# Reading the strand and helix contacts of a minibinder

Target, an HNH endonuclease signature motif containing protein from Actinomycetes: MAKTQLQRKQGLKPGGPIKPKPPTEMQREDREAFEAGKRAIWARAGGYCEFMEEKETRYLVSDAGDRFPVFGFVRCRNEPNDAHHIIRQSQGHDHAPENLLAVCRYHHQWIHDNIAEARKLGYLSSAKRGDL

Starting binder, and first baseline: MKIEDFKVEIKYDKDKKLYRISFGGEEMMIIDDDNGMILISKKLMDFLEKNGISLMEFLRYIAKKYPELDKIIFPPPQ

A model of the two together, with the target as the first chain:
Amino acid sequence: MAKTQLQRKQGLKPGGPIKPKPPTEMQREDREAFEAGKRAIWARAGGYCEFMEEKETRYLVSDAGDRFPVFGFVRCRNEPNDAHHIIRQSQGHDHAPENLLAVCRYHHQWIHDNIAEARKLGYLSSAKRGDL
Amino acid sequence: MKIEDFKVEIKYDKDKKLYRISFGGEEMMIIDDDNGMILISKKLMDFLEKNGISLMEFLRYIAKKYPELDKIIFPPPQ
């Protein structure tokens, strides 16, 4: 008789994939609020990332003839990919459009990589607001 | 001092296609409609920082209060 190797089913019986529990009403309401906030900021963004790119500092001459330094800002041209919370979601579930930014993945990463500058520009809440 | 306390004056310079925006009688912000650029004086930036107001909070406030500026402050990219 030929030697037969039994092909075991893949792995021992782990408990199978764990089905996630249905969301609670509070979780459903939170998700719905976030989806509404996202729709609002995508409409506000008009198809473009809401990040304002800083340009080289220069001087301008006012109508009165005074020279003064200025900072130039130009809107990012990328499509938004992510909804960013200005007050981080770990600090609260504020999904109002005023607390959200529609940003491209590059600038979303930039905000997380440049926390101090992002706070200064208003892409993150300041340290004196909310829990540190 | 609150952001709502600013007396804001807006003048359009048709020849240069610029919005010249004064706060408290001083010209502190220019919106270059042709180039889709916002020019913000150091004096205005310093005032916002001193009062704990971020640039983005300020720009959204102005856009909300003056809806005609909303697309100009946050223009589609050129």

The structures and binding verdicts below all came from structure prediction; none was measured.

## Strands 3 and 4 and the C-terminal loop

The first variant combined L39K, in strand 4 of the binder, with P77F, in its C-terminal loop. It underperformed the baseline in silico. L39 had rested against the target's V70, and K39 still did. F77 kept the old contact with the target's Y48 but lost the one with R77. A likely reason is that a charged lysine suits greasy V70 poorly, though P77F may share the blame.

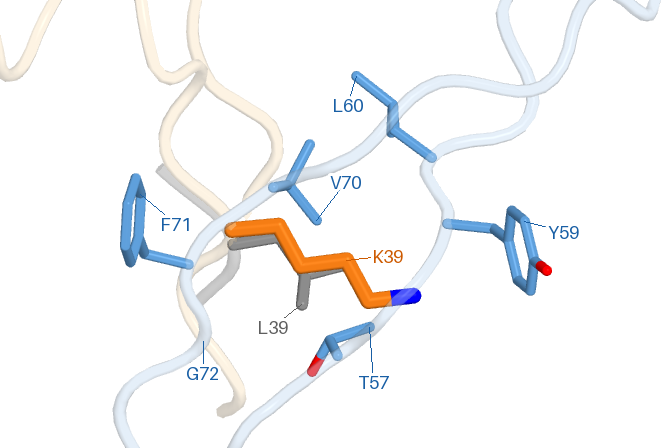
Close-up of L39K, with the old side chain gray, the new one orange and the target's T57, Y59, L60, V70, F71 and G72 blue. These views use one predicted model apiece and draw its polar contacts as dashes; the text counts only contacts that most of the models share.

Next came I30L in strand 3 and G36M in strand 4. The pair was predicted to be harmless, leaving the baseline where it was. L30 held I30's contact with the target's L60 and added F68, while M36, like G36, only grazed the target near F73 and V74. Leucine and isoleucine are similar in size and greasiness, which may be why so little changed.

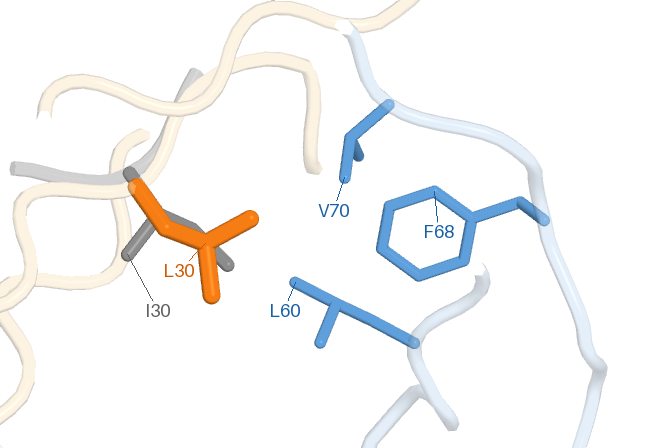
Close-up of I30L, with the target's L60, F68 and V70.

E27L, in strand 3, was then paired with K42M, at the start of helix 1. This variant was predicted to be damaging. E27 had only skimmed the target's S62 and D63, whereas L27 lay against L60 and F68. K42 had shared a backbone hydrogen bond with the target's P69 and touched F71; M42 kept only the F71 contact. Both substitutions swapped a charged side chain for a greasy one, a possible cost wherever the surface stays wet.

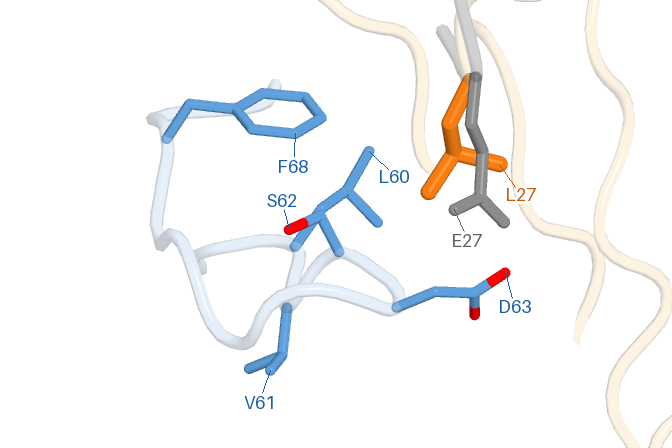
Close-up of E27L, with the target's L60, V61, S62, D63 and F68.

## Helix 2 and its surroundings

I38V in strand 4 and L55W in helix 2 were tried together, and the variant underperformed in silico. In the baseline, I38 touched the target's M52 and formed a backbone hydrogen bond with F73, and L55 also lay against F73. The model found no trustworthy placement for the new pair, so there were no new contacts to compare. Tryptophan is much bulkier than leucine and may not have fitted.

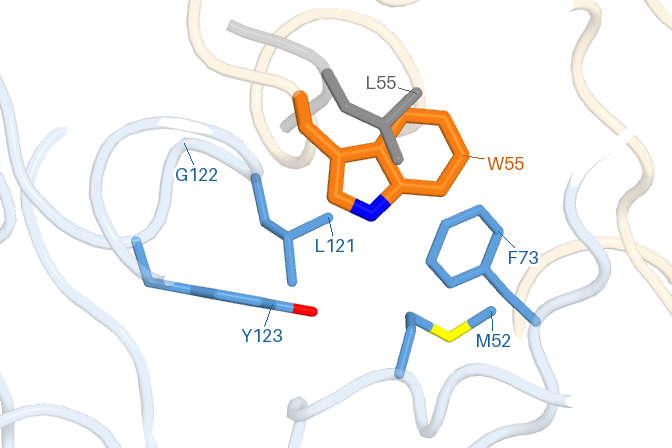
Close-up of L55W, with the target's M52, F73, L121, G122 and Y123.

G52I, in the loop before helix 2, was joined by L55K. The combination was predicted to be harmful. K55 formed a salt bridge with the target's E54 and touched F71, but gave up F73. The binder also shifted: I38's backbone bond moved from F73 to F71, and I40 lost its own bond with F71. A charged side chain may simply have been a poor replacement for a greasy one beside F73.

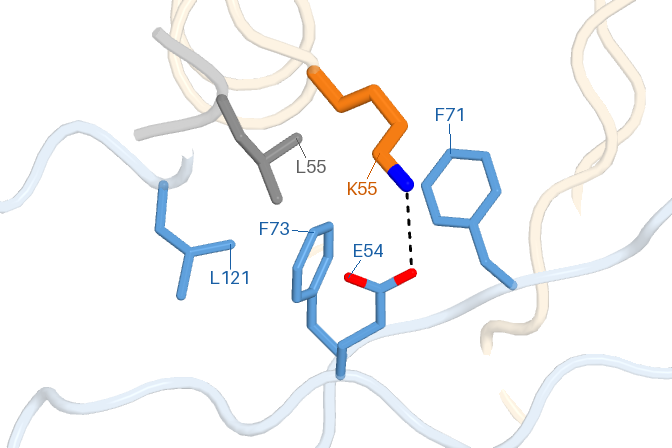
Close-up of L55K, with the target's E54, F71, F73 and L121.

E27D in strand 3 and F74W in the C-terminal loop made up another variant, which was predicted to be tolerated, neither better nor worse than the baseline. D27, one carbon shorter than E27, lost the faint touch on the target's S62 and D63. W74 settled against the target's E50 and R75, where F74 had only brushed R75. Position 27 kept its negative charge, which may have helped keep the change small.

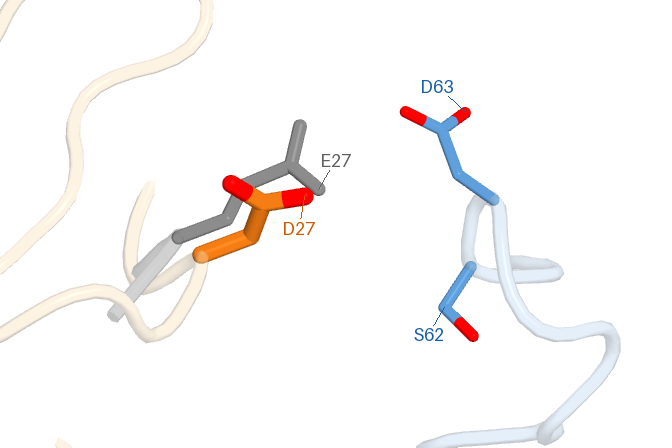
Close-up of E27D, with the target's S62 and D63.

E49R in helix 1 and L55R in helix 2 came next. Together they were predicted to be severely damaging. E49 had sat at the margin of the target's K120, and L55 against F73; with two arginines in place, no reliable complex emerged. Arginine at 49 would put positive charge near positive K120, and at 55 it would replace a greasy contact. Either could have contributed.

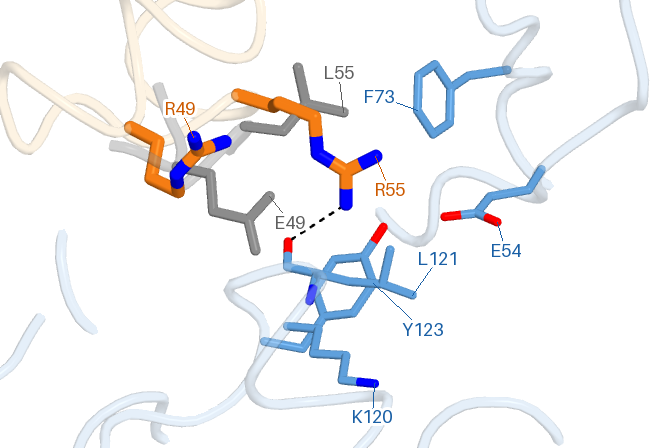
Close-up of L55R and E49R, with the target's E54, F73, K120, L121 and Y123.

## Helix 3, the C-terminal loop and M56

I73A in helix 3 was combined with P77K, and the variant was predicted to be harmless. I73 had no lasting contact with the target, while A73's backbone hydrogen-bonded to the target's R75. P77 had touched the target's Y48 and R77, and K77 touched neither. The prediction therefore gave up P77's contacts without a visible penalty, although the new bond at A73 may have compensated.

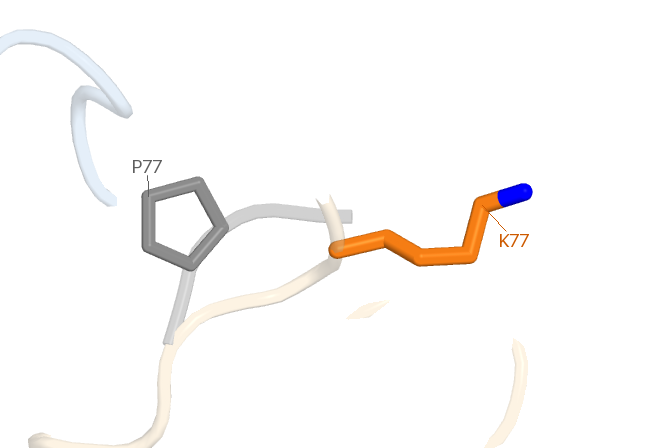
Close-up of P77K, with the old binder laid onto the new pose and no target residue near enough to be drawn.

L39I in strand 4 and M56Y in helix 2 were also predicted to be tolerated, level with the baseline. I39 kept V70 and added the target's L60. Y56 retained M56's backbone hydrogen bond with L121 and its contacts with G122 and Y123, and reached L101 as well. Keeping the old contacts probably explains why nothing was lost; the additions brought no predicted gain.

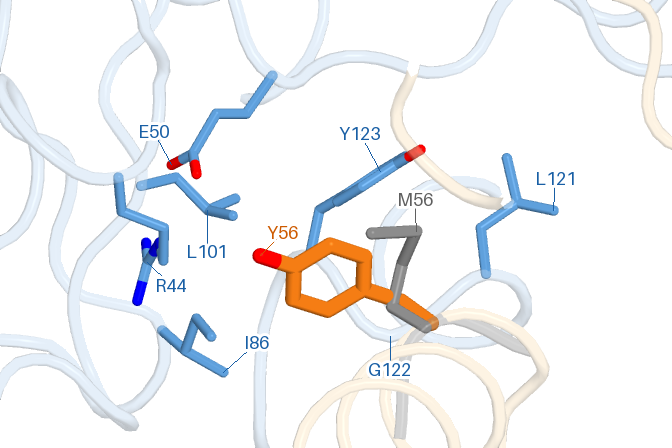
Close-up of M56Y, with the target's R44, E50, I86, L101, L121, G122 and Y123.

K42L, in helix 1, and G52A, in the loop before helix 2, formed a variant that underperformed the baseline in silico. L42 preserved both the backbone bond with the target's P69 and the contact with F71, and position 52 touched nothing before or after. The contacts do not explain the drop. Glycine bends more freely than alanine, which may matter in that loop.

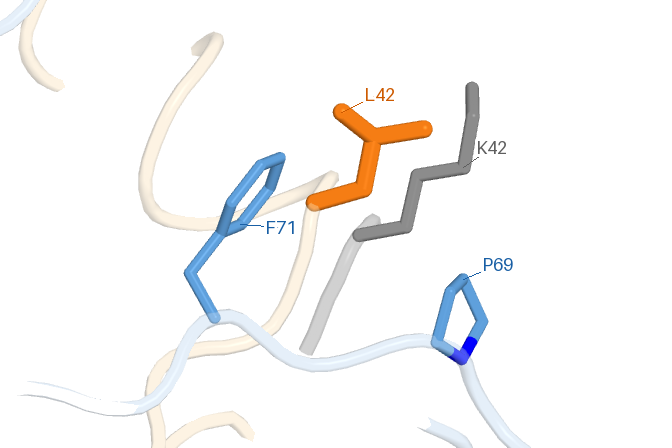
Close-up of K42L, with the target's P69 and F71.

With G52Y and P77D, the binder was again predicted to be worse off. Y52 just reached the target's R129. D77 lost R77 and had only light touches on G46, G47 and Y48. Elsewhere, E49 gained K120 and M56 gained E50, while I38 lost M52. With contacts both won and lost, the prediction offers no clear cause.

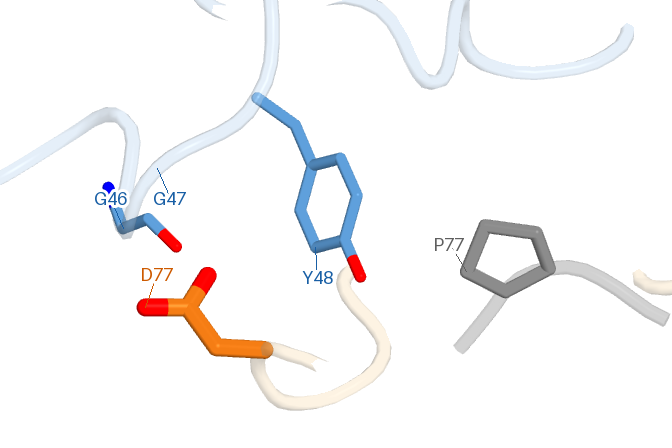
Close-up of P77D, with the old binder laid onto the new pose and the target's G46, G47 and Y48.

G52W was then tested alongside M56V, a pairing predicted to be damaging. W52 lay against the target's R129, a contact G52 never had. V56 reached L101 and kept Y123, but lost G122 and the backbone hydrogen bond with L121. Valine is shorter than methionine, so a weaker hold by helix 2 is one plausible reason, with G52W not excluded.

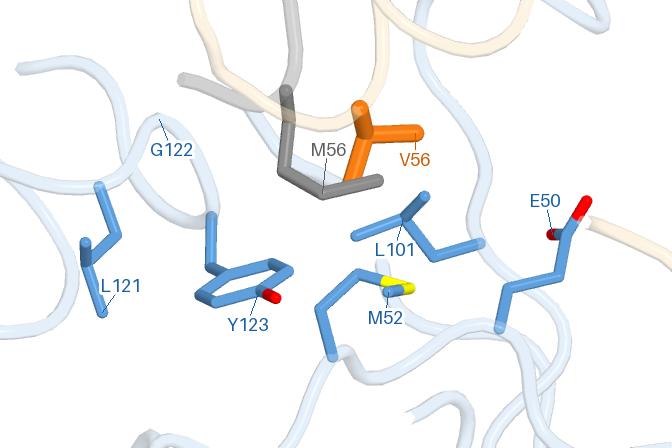
Close-up of M56V, with the target's E50, M52, L101, L121, G122 and Y123.

## Strand 4, helix 3 and the loop again

G36I in strand 4 and I73K in helix 3 underperformed together in silico. I36 gained a backbone hydrogen bond with the target's R75, where G36 had merely skirted F73 and V74. K73 came close to the target's R44. Both of those side chains are positive, so repulsion may have outweighed the new bond.

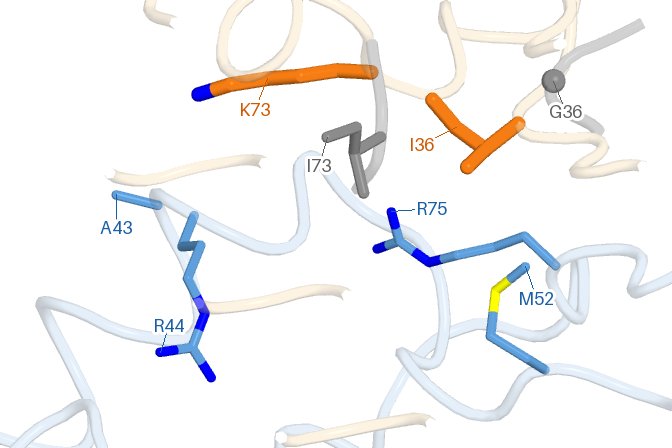
Close-up of G36I and I73K, with the old binder laid onto the new pose and the target's A43, R44, M52 and R75.

K64Y in helix 2 and a second test of P77F made a variant predicted to be harmful. Position 64 faced no target residue either way. F77 traded the target's R77 for G46, gaining a backbone hydrogen bond there, and still touched Y48; L55 picked up L121. More contact did not bring a better prediction, and nothing in the contacts says why.

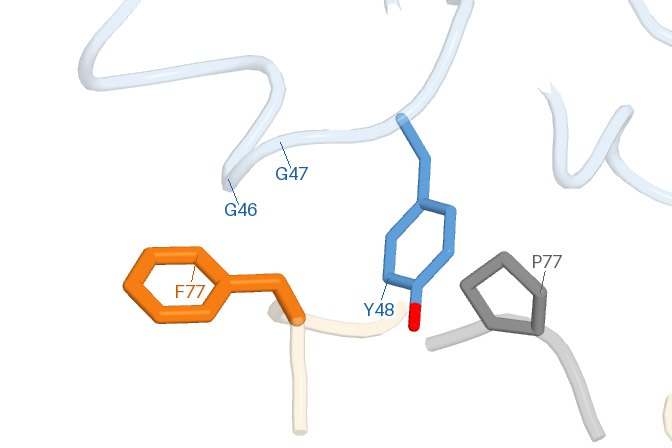
Close-up of P77F, with the old binder laid onto the new pose and the target's G46, G47 and Y48.

## The centre of strand 4 and its neighbours

M37I and L39Y, two residues apart in strand 4, outperformed the baseline by a wide margin in silico, and both were carried forward. I37 kept the target's G72 and swapped V74 for K55. Y39 spread from V70 alone to R58, L60, V70 and G72. Nearby, E27's side chain hydrogen-bonded to the backbone of the target's D63, and I30 gained F68. A large aromatic ring can cover more surface than leucine, a likely part of the gain, but M37I was never tested separately.

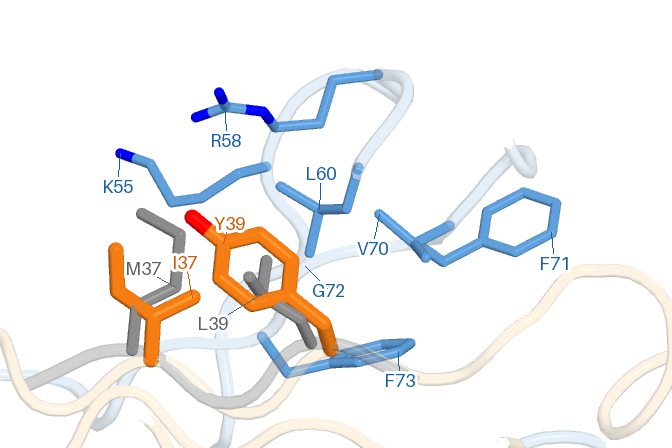
Close-up of L39Y and M37I, with the target's K55, R58, L60, V70, F71, G72 and F73.

On this new baseline, S22R in strand 2 and L55F in helix 2 were predicted to be damaging. R22 met nothing on the target. F55 kept the target's F73 and L121 and added M52, but lost L55's backbone hydrogen bond with K120. P77 also lost R75. Phenylalanine is bulkier than leucine and may have crowded this spot.

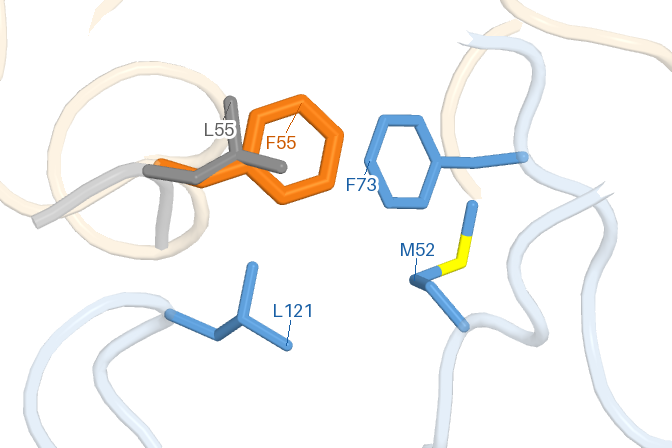
Close-up of L55F, with the target's M52, F73 and L121.

S22R returned with I38V, and this time the variant was predicted to be harmless, on a par with the baseline. V38 kept both the contact with the target's M52 and the backbone bond with F73. L55 again lost its bond with K120, while R60 gained a salt bridge with the target's E50. Valine is only slightly smaller than isoleucine, which fits the small effect. The result also makes S22R a less likely culprit in the previous variant.

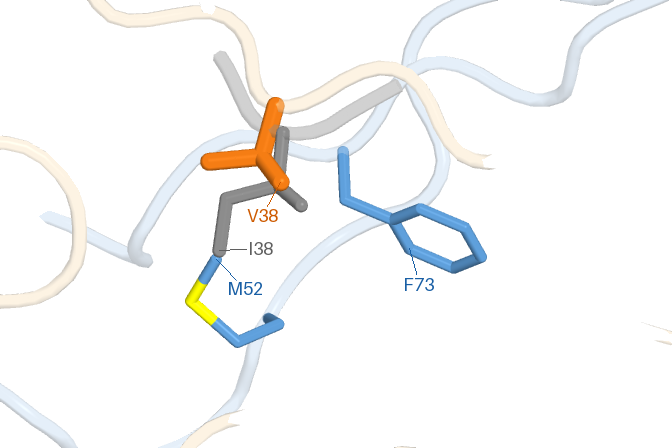
Close-up of I38V, with the target's M52 and F73.

Y39F in strand 4 and F74H in the C-terminal loop were predicted to be advantageous, and together they became the baseline. F39 kept the target's R58, V70 and G72, gained E56 and F71, and let go of L60. H74 lost F74's faint touch on R75. The binder shifted, and D32 formed a salt bridge with the target's R58, while E49 met K120. Losing tyrosine's polar hydroxyl may suit the greasy surroundings, but F74H and the shift cloud the credit.

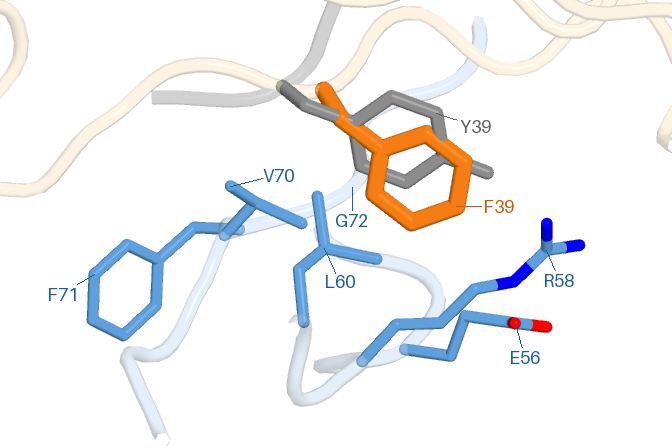
Close-up of Y39F, with the target's E56, R58, L60, V70, F71 and G72.

S41D, between strand 4 and helix 1, and P75L, in the C-terminal loop, underperformed badly in silico. D41 lay against the target's F68, where S41 had grazed P69 and F71; L75 only brushed R75, which P75 had held more firmly. The binder moved, breaking the D32 salt bridge with R58 and costing F39 its contacts with E56 and F71. A charged aspartate against greasy F68 is one possible cause.

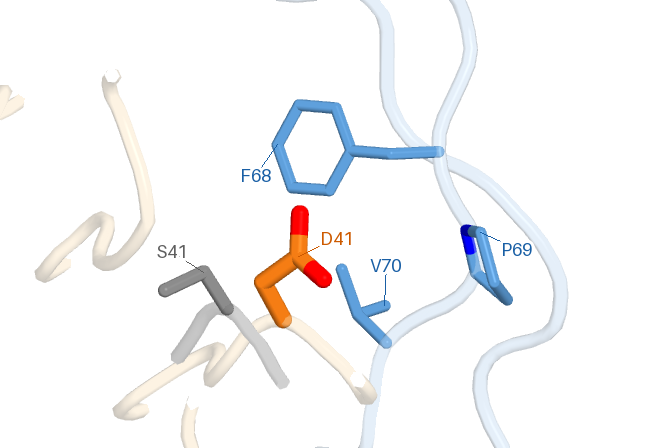
Close-up of S41D, with the target's F68, P69 and V70.

The overall best was therefore the baseline carrying M37I, L39F (reached through tyrosine) and F74H, predicted to be far better than the start.

Final binder: MKIEDFKVEIKYDKDKKLYRISFGGEEMMIIDDDNGIIFISKKLMDFLEKNGISLMEFLRYIAKKYPELDKIIHPPPQ

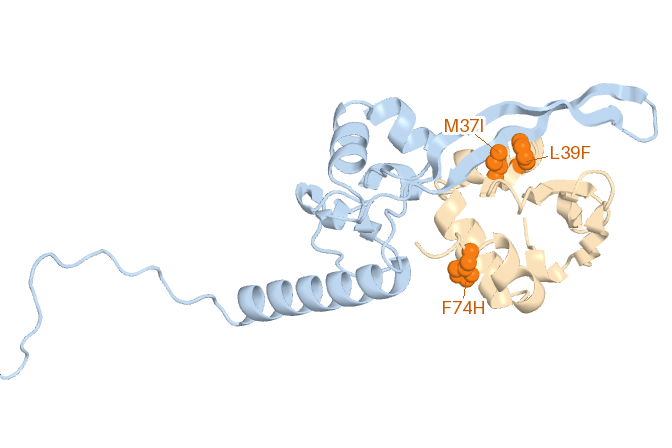
The whole final complex, target pale blue and binder pale orange, with the side chains that differ from the start, I37, F39 and H74, as orange spheres.

## What this target wants from a binder

The predictions favor strand 4 as the core of the interface. Position 39 wants a large aromatic side chain over the target's R58, V70 and G72: tyrosine and then phenylalanine appeared in the improved variants, isoleucine was neutral, and lysine appeared in a poorer one. I37 belongs to the favored set, though its own share is unknown. Positions 38 and 40 contribute backbone hydrogen bonds with the target's F73 and F71, and valine was tolerated at 38 in the one variant that gave a readable pose.

Position 55 favors leucine against the target's F73. Lysine, arginine, tryptophan and phenylalanine all appeared in poorer variants, each with a partner substitution. Position 56 accepted methionine or tyrosine, while valine coincided with a loss.

Charge deserves care. An acidic residue at 27 and lysine at 42 look safer than greasy replacements, and D32 can pair with the target's R58. Positive charge is best avoided at 49, near K120, and at 73, near R44.

In the loops, the predictions favor keeping G52, since every replacement accompanied a decline, and avoiding phenylalanine or aspartate at 77. S41 and P75 are best left alone, although only their joint change was tested. Extra contacts by themselves were a poor guide: several variants gained them and were still predicted to be worse.